Side-chain chemistry of a minibinder against the mRNA interferase HigB

A surface that mixes charged and nonpolar groups poses a double problem: a binder must cover the nonpolar side chains while leaving the neighbouring charges either paired or solvated. The site examined here, on the bacterial mRNA interferase HigB, was of this kind, with arginine, lysine and glutamate lying beside isoleucine, methionine and phenylalanine. All structures were computer models, and the effects on binding were predicted from them rather than measured.

Target sequence: MRVISNKALTAFSMVHRDADAPLQAWRKIVETGAFSNYAELKGAFNATDKVGDFYVFDIGGNKYRVISSIHFNRQMLFVRHVFTHKEYDKWKS

Starting minibinder, 91 residues: NNPPKEMEVEINVEDFFKDPEIKKKYDRAIIRFLVAKNKNGDPIIDVQSVELFPKDGSPPIVLSGDEAEKLFEEIKEEMYFIIDEFLKENQ

The two are predicted to dock like this:
């Protein structure tokens, strides 16, 4: 599944250095996988939530969130936001 | 009358390009372009450059003009989808 794009992850990791390793590990799993639907995705990322039209990934043991839009038919994942847990709680409300 | 918007998109070469010589040498690309809307609200895209990053870590190569347009044509359909999705999300 094609992540659009790694630049959003690396930009966040420049500010939050401890996010780099877990975000890159997440990206590699997503990019090597071919998830056809939410159920398959949740099989690989069991903490994933679907919030409206977004898919929300828990990264680094609940420290970070990746907010995404996913088009399974095109095998594309759009990185909308990368948040700290605190930023996500504020955005969610 | 709206000014063109500058945009860039990073992609993995292997996931988008078909040309085996491009896929052999490069791992990622940054496409830079101007976007405006026509009278019907359809995006008009003017490719400014394609920056190719060699797999061996050599300095990136920046293509413009006809060379950039030729590369963009290979990936045009998927790039329009990406650009349109990004424009919707930012409005």
């Amino acid at each position: 599944m094609r992540v659009i794009s790694n630049k959003a992850l690396t930009a966040f990791s420049m500010v939050h250095r401890d996010a780099d390793a877990p975000l890159q590990a997440w990206r590699k799993i997503v990019e090597t996988g071919a998830f056809s639907n939410y159920a398959e995705l949740k099989g690989a990322f069991n903490a994933t939530d679907k919030v409206g039209d977004f898919y929300v990934f828990d990264i680094g043991g609940n420290k970070y969130r990746v907010i995404s839009s996913i088009h399974f038919n095109r095998q594309m994942l759009f990185v909308r936001h990368v948040f700290t847990h605190k930023e996500y709680d504020k955005w969610k409300s | 009358n709206n000014p063109p918007k500058e945009m860039e998109v990073e992609i993995n070469v292997e996931d988008f390009f078909k040309d085996p010589e491009i896929k052999k040498k490069y791992d990622r690309a940054i496409i830079r372009f101007l976007v405006a809307k026509n009278k019907n609200g359809d995006p008009i895209i003017d490719v400014q450059s394609v920056e190719l990053f060699p797999k061996d870590g050599s300095p990136p190569i920046v293509l413009s003009g006809d060379e950039a347009e030729k590369l963009f044509e290979e990936i045009k359909e998927e790039m329009y989808f990406i650009i349109d999705e990004f424009l919707k999300e930012n409005q």

The starting binder met HigB through its first strand, the loop that followed, and its second helix. Each mutant was made from, and compared with, the best design so far, termed the template.

1. E10Q in the first strand and F16N in the loop were together predicted to impair binding severely. The binder's Glu10 had hydrogen-bonded to the backbone of target Lys7, and its Phe16 had rested against target Arg2, Ile4 and Met76. The mutant could not be placed reliably. A small, polar asparagine probably could not replace the ring's packing, although the two mutations were not separated.

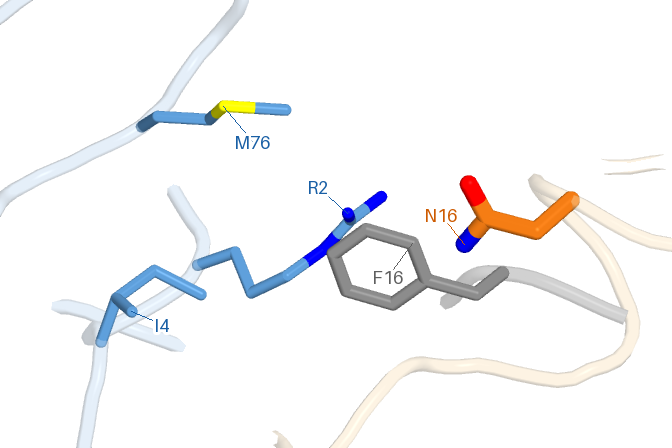
F16N beside HigB Arg2, Ile4 and Met76, with the old side chain in gray, the new one in orange and target residues in blue. These views use one predicted model apiece and draw its polar contacts as dashes; the discussion ignores those that don't recur across predictions.

2. Combining E8Q in the first strand with E89I in the second helix was predicted to impair binding. The binder's Glu8 had formed a salt bridge with target Lys7, while its Glu89 had both packed and paired with target Arg80. Neither replacement carried a charge, but without a dependable model of the complex the loss could not be assigned to either.

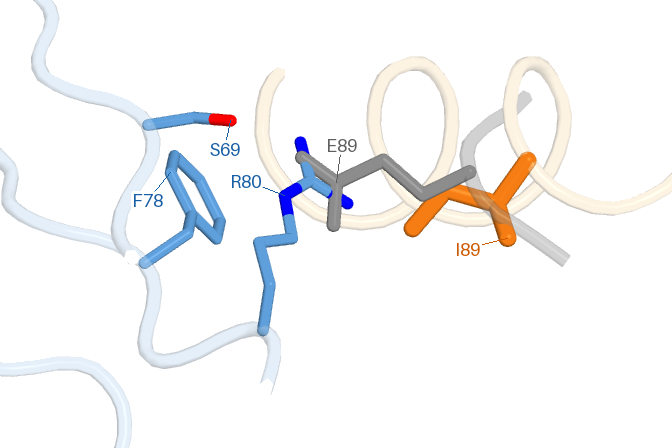
E89I with HigB Ser69, Phe78 and Arg80.

3. The mutant carrying E10S and E89W was predicted to bind about as well as the template. Binder Ser10 lost the hydrogen bond to target Lys7 and only grazed target Ser5. Binder Trp89 gave up the salt bridge but lay against target Phe78 and Arg80, and binder Phe86 also reached Phe78. New packing may have offset the lost polar contacts. Neither mutation was kept.

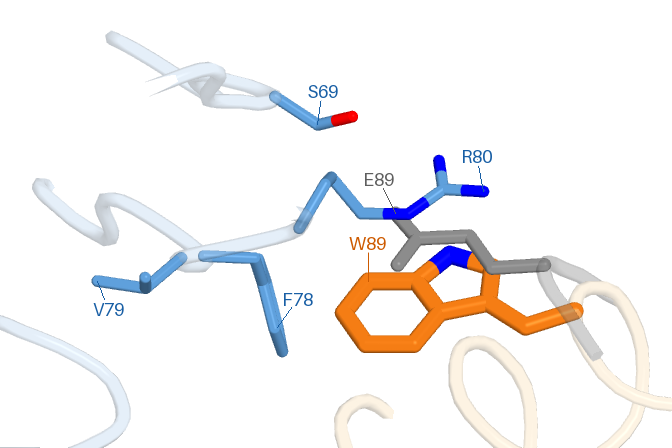
E89W among HigB Ser69, Phe78, Val79 and Arg80.

4. F81Y, in the second helix, was predicted to impair binding. The binder's Phe81 had nestled among target His71, Arg74, Met76 and Phe78, whereas the mutant's placement was uncertain. Since tyrosine adds only a hydroxyl, this site probably lacked either the room or a hydrogen-bonding partner for it.

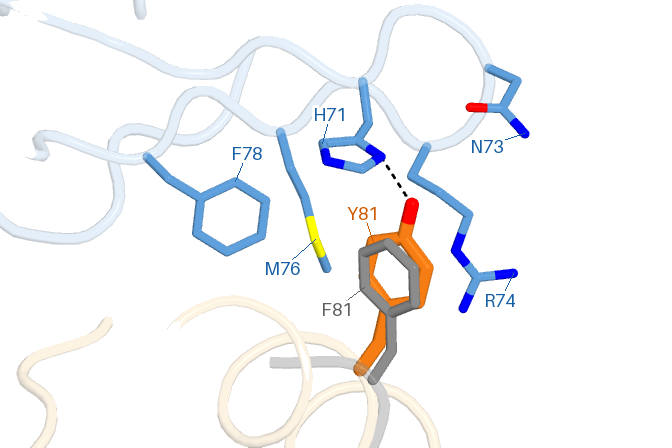
F81Y with HigB His71, Asn73, Arg74, Met76 and Phe78.

5. Pairing N12H in the first strand with F16K was predicted to impair binding, and no well-defined complex emerged. The binder's Asn12 had hydrogen-bonded to target Glu31. Lysine at binder position 16 would have removed aromatic packing and brought a positive charge near target Arg2, a plausible penalty, though either mutation could have contributed.

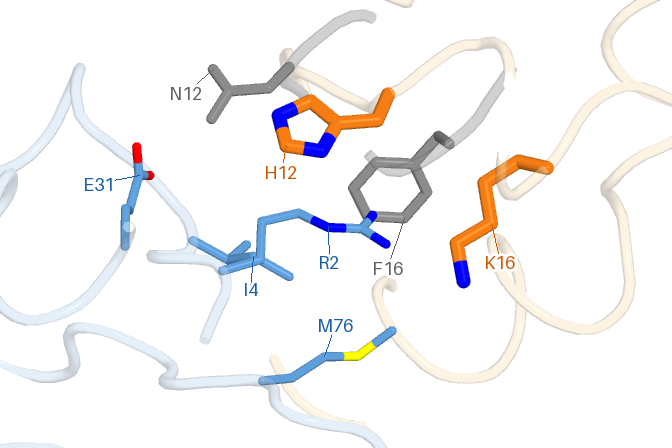
F16K and N12H with HigB Arg2, Ile4, Glu31 and Met76.

6. N12K, accompanied by E85W in the second helix, was predicted to impair binding. Binder Asn12 had bonded to target Glu31, and binder Glu85 had leaned on target Phe78. A lysine near an acid and an indole near a phenyl ring might seem complementary, yet the mutant had no trustworthy pose, leaving the result unexplained.

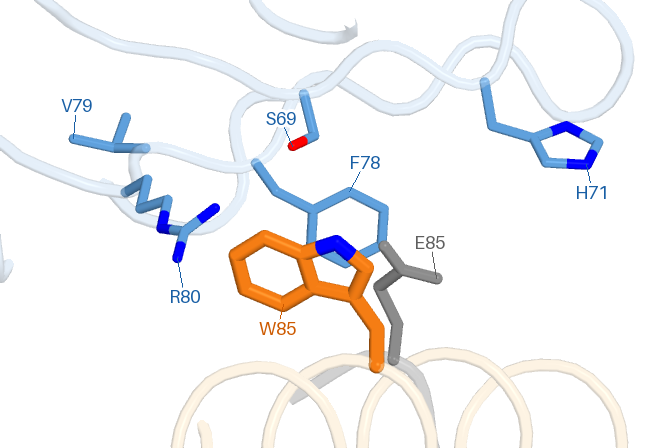
E85W near HigB His71, Phe78 and Arg80.

7. The loop mutation D15L was predicted to improve binding and entered the template. The binder's Asp15 had contacted target Arg2 through packing and a backbone hydrogen bond. Leucine lost that bond but packed against both Arg2 and target Glu31, while binder Phe16 slipped off target Met76. Removing a negative charge near Glu31 was a likely source of the gain.

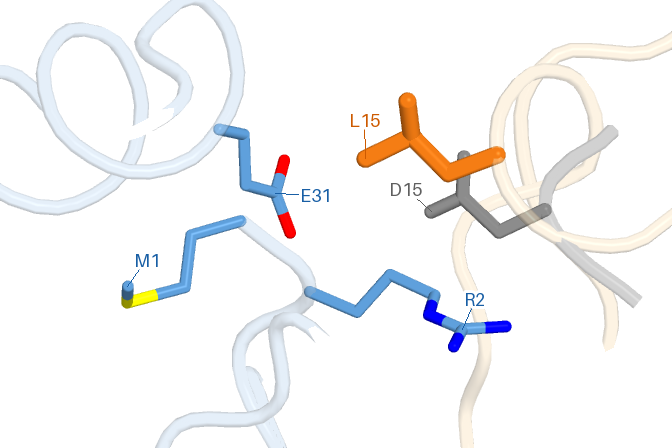
D15L beside HigB Met1, Arg2 and Glu31.

8. Two mutations in the second helix, E69K and E89F, were predicted to improve binding, and both were carried forward. Binder position 69 had no lasting contact with HigB before or after. Binder Phe89 surrendered the salt bridge to target Arg80 but still lay against it and now reached target Phe54. This aromatic packing offered the more direct explanation, although an electrostatic contribution from E69K could not be excluded.

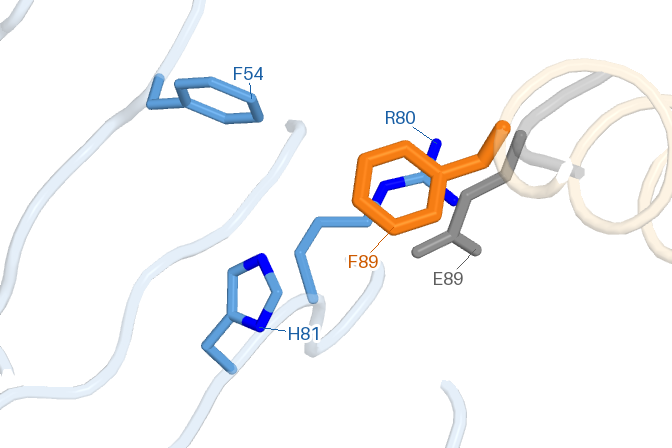
E89F with HigB Phe54, Arg80 and His81.

9. F16Y and F81Q in combination were predicted to impair binding greatly. In this template, binder Phe16 touched target Arg2, Ile4 and Met76, and binder Phe81 touched target His71, Arg74, Met76 and Phe78. No reliable arrangement was found for the mutant. Added polarity at both positions may have disrupted the packing around Met76.

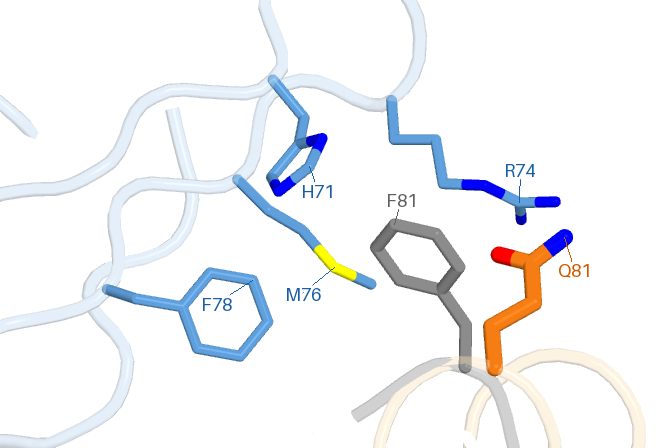
F81Q, with the mutant laid onto the earlier design's pose, beside HigB His71, Arg74, Met76 and Phe78.

10. On its own, F16Y was predicted to impair binding severely. Binder Tyr16 kept contact with target Arg2 but lost target Ile4 and Met76. One hydroxyl was thus enough to cause a large loss, possibly through crowding or the cost of burying it. The earlier mutants bearing asparagine or lysine here were also consistent with a need for a nonpolar side chain.

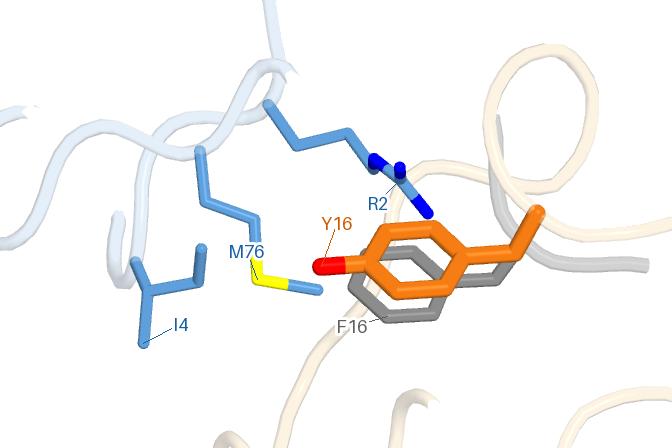
F16Y with HigB Arg2, Ile4 and Met76.

11. L15Q left predicted binding essentially unchanged, and the template kept its leucine. Binder Gln15 still lay against target Arg2 but no longer against target Glu31. Binder Asn12 lost its hydrogen bond to Glu31, while binder Phe89 gained contact with target His81. That a neutral amide served about as well as leucine suggested that avoiding negative charge mattered more here than hydrophobicity.

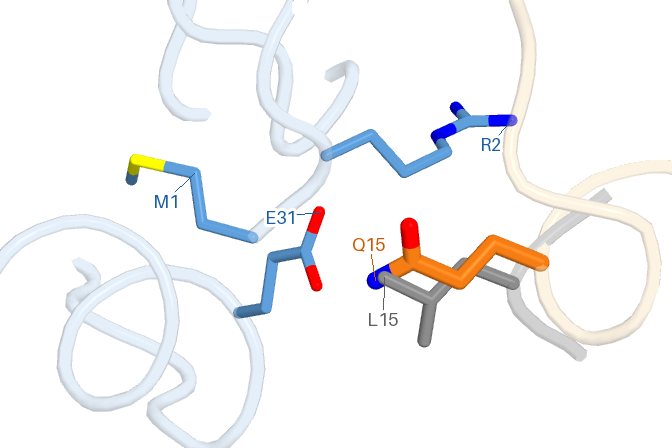
L15Q near HigB Met1, Arg2 and Glu31.

12. The single mutation N12H was predicted to impair binding sharply. Where the binder's asparagine had hydrogen-bonded to target Glu31, histidine made only glancing contact, and binder Glu10 also lost its bond to the backbone of target Lys7. Because the previous mutant had tolerated losing the Glu31 bond, the bulkier ring probably disturbed the fit of the strand more widely.

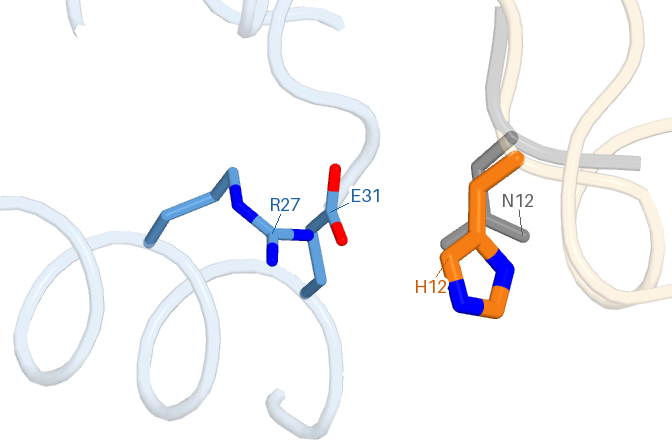
N12H with HigB Arg27 and Glu31.

13. F81H was predicted to impair binding. The binder's new histidine packed against target Arg74 and hydrogen-bonded to it, but lost the contacts that phenylalanine had made with target His71, Met76 and Phe78. The added bond apparently could not repay the loss of broad packing, in keeping with the result for tyrosine.

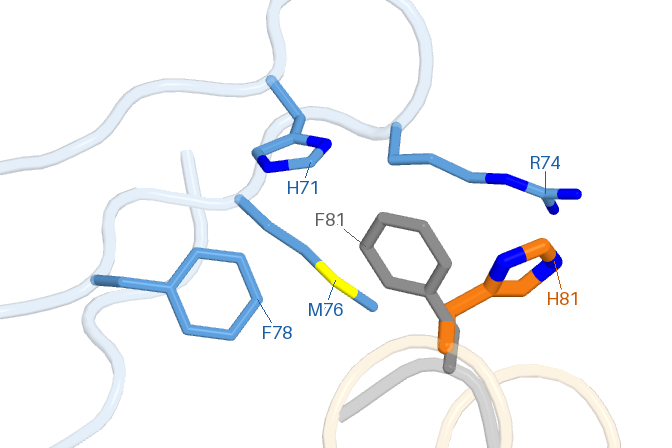
F81H among HigB His71, Arg74, Met76 and Phe78.

14. L15D, together with E78I in the second helix, was predicted to impair binding greatly, and the complex was poorly defined. Binder Leu15 had covered target Arg2 and Glu31, while binder Glu78 had formed salt bridges with target Arg2 and Arg74 and touched target Met76. The mutant both restored an acid near Glu31 and removed one from the arginines, and either change may have been costly.

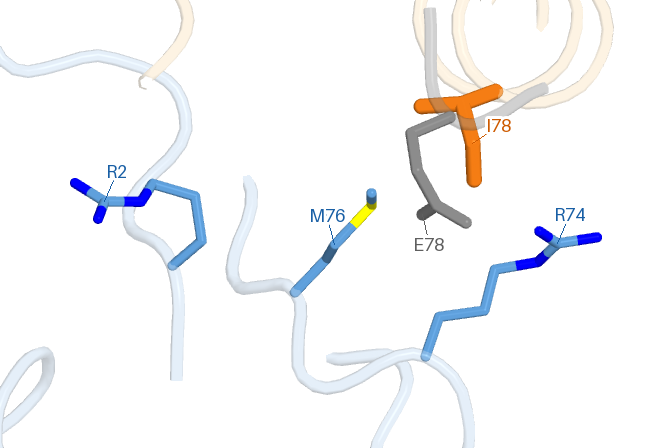
E78I beside HigB Arg2, Arg74 and Met76.

15. In the first strand, V9W was predicted to impair binding severely. Neither side chain made steady contact with HigB, yet the binder shifted. Its Glu8 and Glu10 lost their bonds to target Lys7, its Asn12 released target Glu31, and its Glu14 instead met target Asn6 and Lys7. Side chains alternate faces along a strand, so the large indole may have acted by disturbing the binder's own packing.

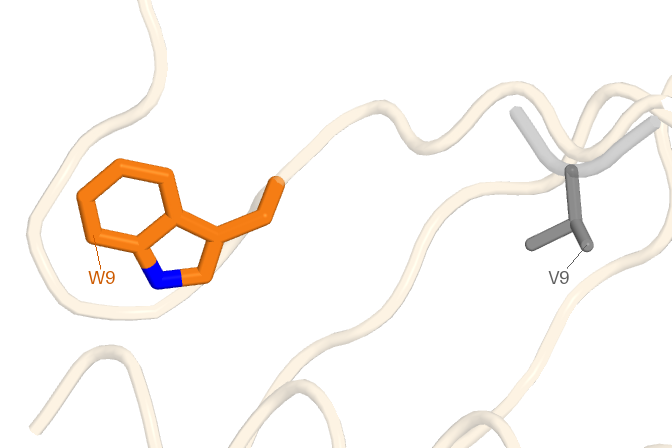
V9W, with the old binder laid onto the new pose and no HigB residue close enough to be drawn.

16. F86Q, in the second helix, was predicted to improve binding and was retained. Binder Phe86 had rested on target Ile4 and Phe78. Glutamine let go of Ile4, stayed against Phe78 and added a hydrogen bond to target Arg80. A polar partner for this arginine may have been useful once binder position 89 no longer supplied one.

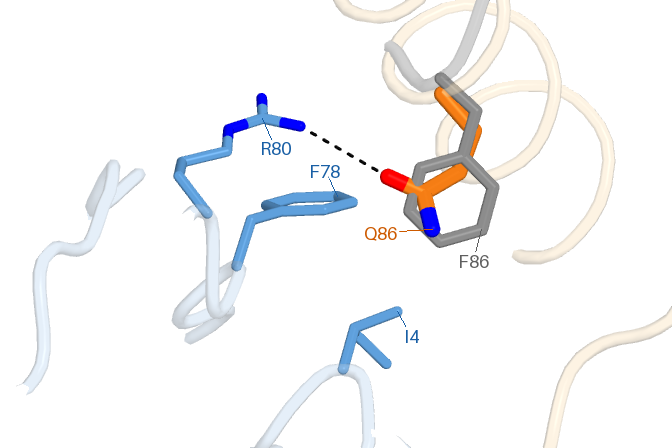
F86Q with HigB Ile4, Phe78 and Arg80.

17. E10D and E78D, each shortening an acidic side chain, were predicted to improve binding, and both joined the template. Binder Asp10 exchanged the bond to the backbone of target Lys7 for hydrogen bonds with target Ser5 and Asn6, including backbone-to-backbone pairing with Asn6, and packed against Asn6 and Lys7. Binder Asp78 kept target Arg2 and Met76 but lost the salt bridge to target Arg74. Elsewhere, binder Glu8 settled against Lys7, and binder Arg28, in the second strand, paired with target Glu31 while approaching the like-charged target Arg27. A closer fit of the first strand seemed the likeliest benefit, but neither mutation was tested alone.

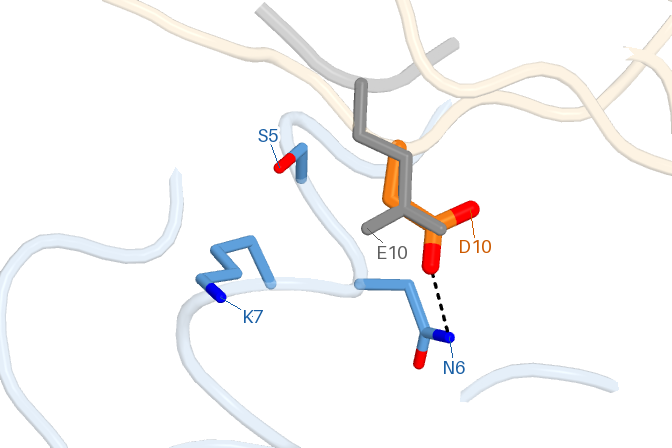
E10D beside HigB Ser5, Asn6 and Lys7.

18. The reversions D10E and L15D were jointly predicted to impair binding greatly. Binder Glu10 returned to bonding with the backbone of target Lys7 and lost target Ser5 and Asn6, while binder Asp15 stayed on target Arg2 but placed its charge close to target Glu31. Packing by binder Glu8 and Asn12 was also lost. A looser strand and repulsion between acids probably outweighed the regained salt bridge between binder Asp78 and target Arg74.

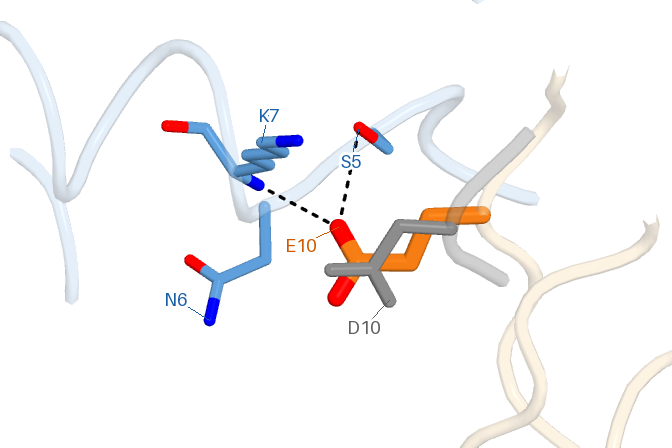
D10E, with the old binder laid onto the new pose, near HigB Ser5, Asn6 and Lys7.

The best design overall was mutant 17, which carried E10D, D15L, E69K, E78D, F86Q and E89F. Its interface was modelled with confidence, and it was predicted to bind far better than the starting design.

Final sequence: NNPPKEMEVDINVELFFKDPEIKKKYDRAIIRFLVAKNKNGDPIIDVQSVELFPKDGSPPIVLSGDEAKKLFEEIKEDMYFIIDEQLKFNQ

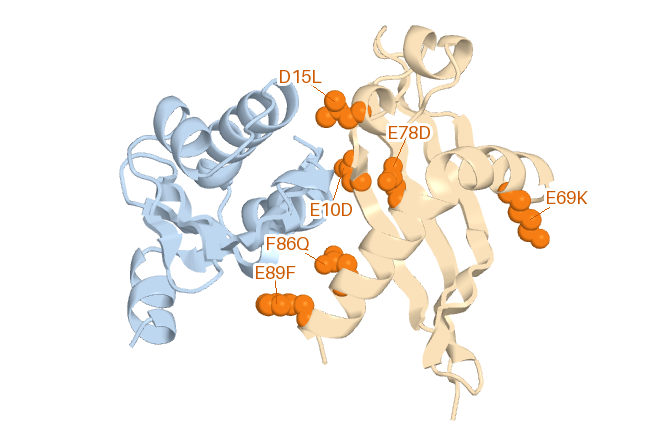
The final complex, with HigB in pale blue, the binder in pale orange and side chains that differ from the start as orange spheres.

Taken together, the predictions favored a nonpolar centre with carefully matched polar edges. At the centre, binder Phe16 covered target Arg2 and Ile4, and binder Phe81 lay among target His71, Arg74, Met76 and Phe78. Both positions preferred phenylalanine to every alternative tried. Binder Ile82 packed on the same patch but was never varied. Further along the helix, the favored designs placed an aromatic ring at binder position 89, against target Phe54 and Arg80, and a hydrogen-bonding glutamine at position 86.

At the polar edges, the predictions favored an uncharged residue at binder position 15 and asparagine at 12. They also favored an acid at 8 for target Lys7, a short aspartate at 10 for target Ser5 and Asn6, and an acid at 78 for target Arg2, although these preferences rested on paired mutations. The features to avoid in the binder were polar groups at 16 or 81, even a tyrosine hydroxyl, a negative charge at 15, a larger residue such as histidine at 12, and tryptophan in place of the small valine at 9.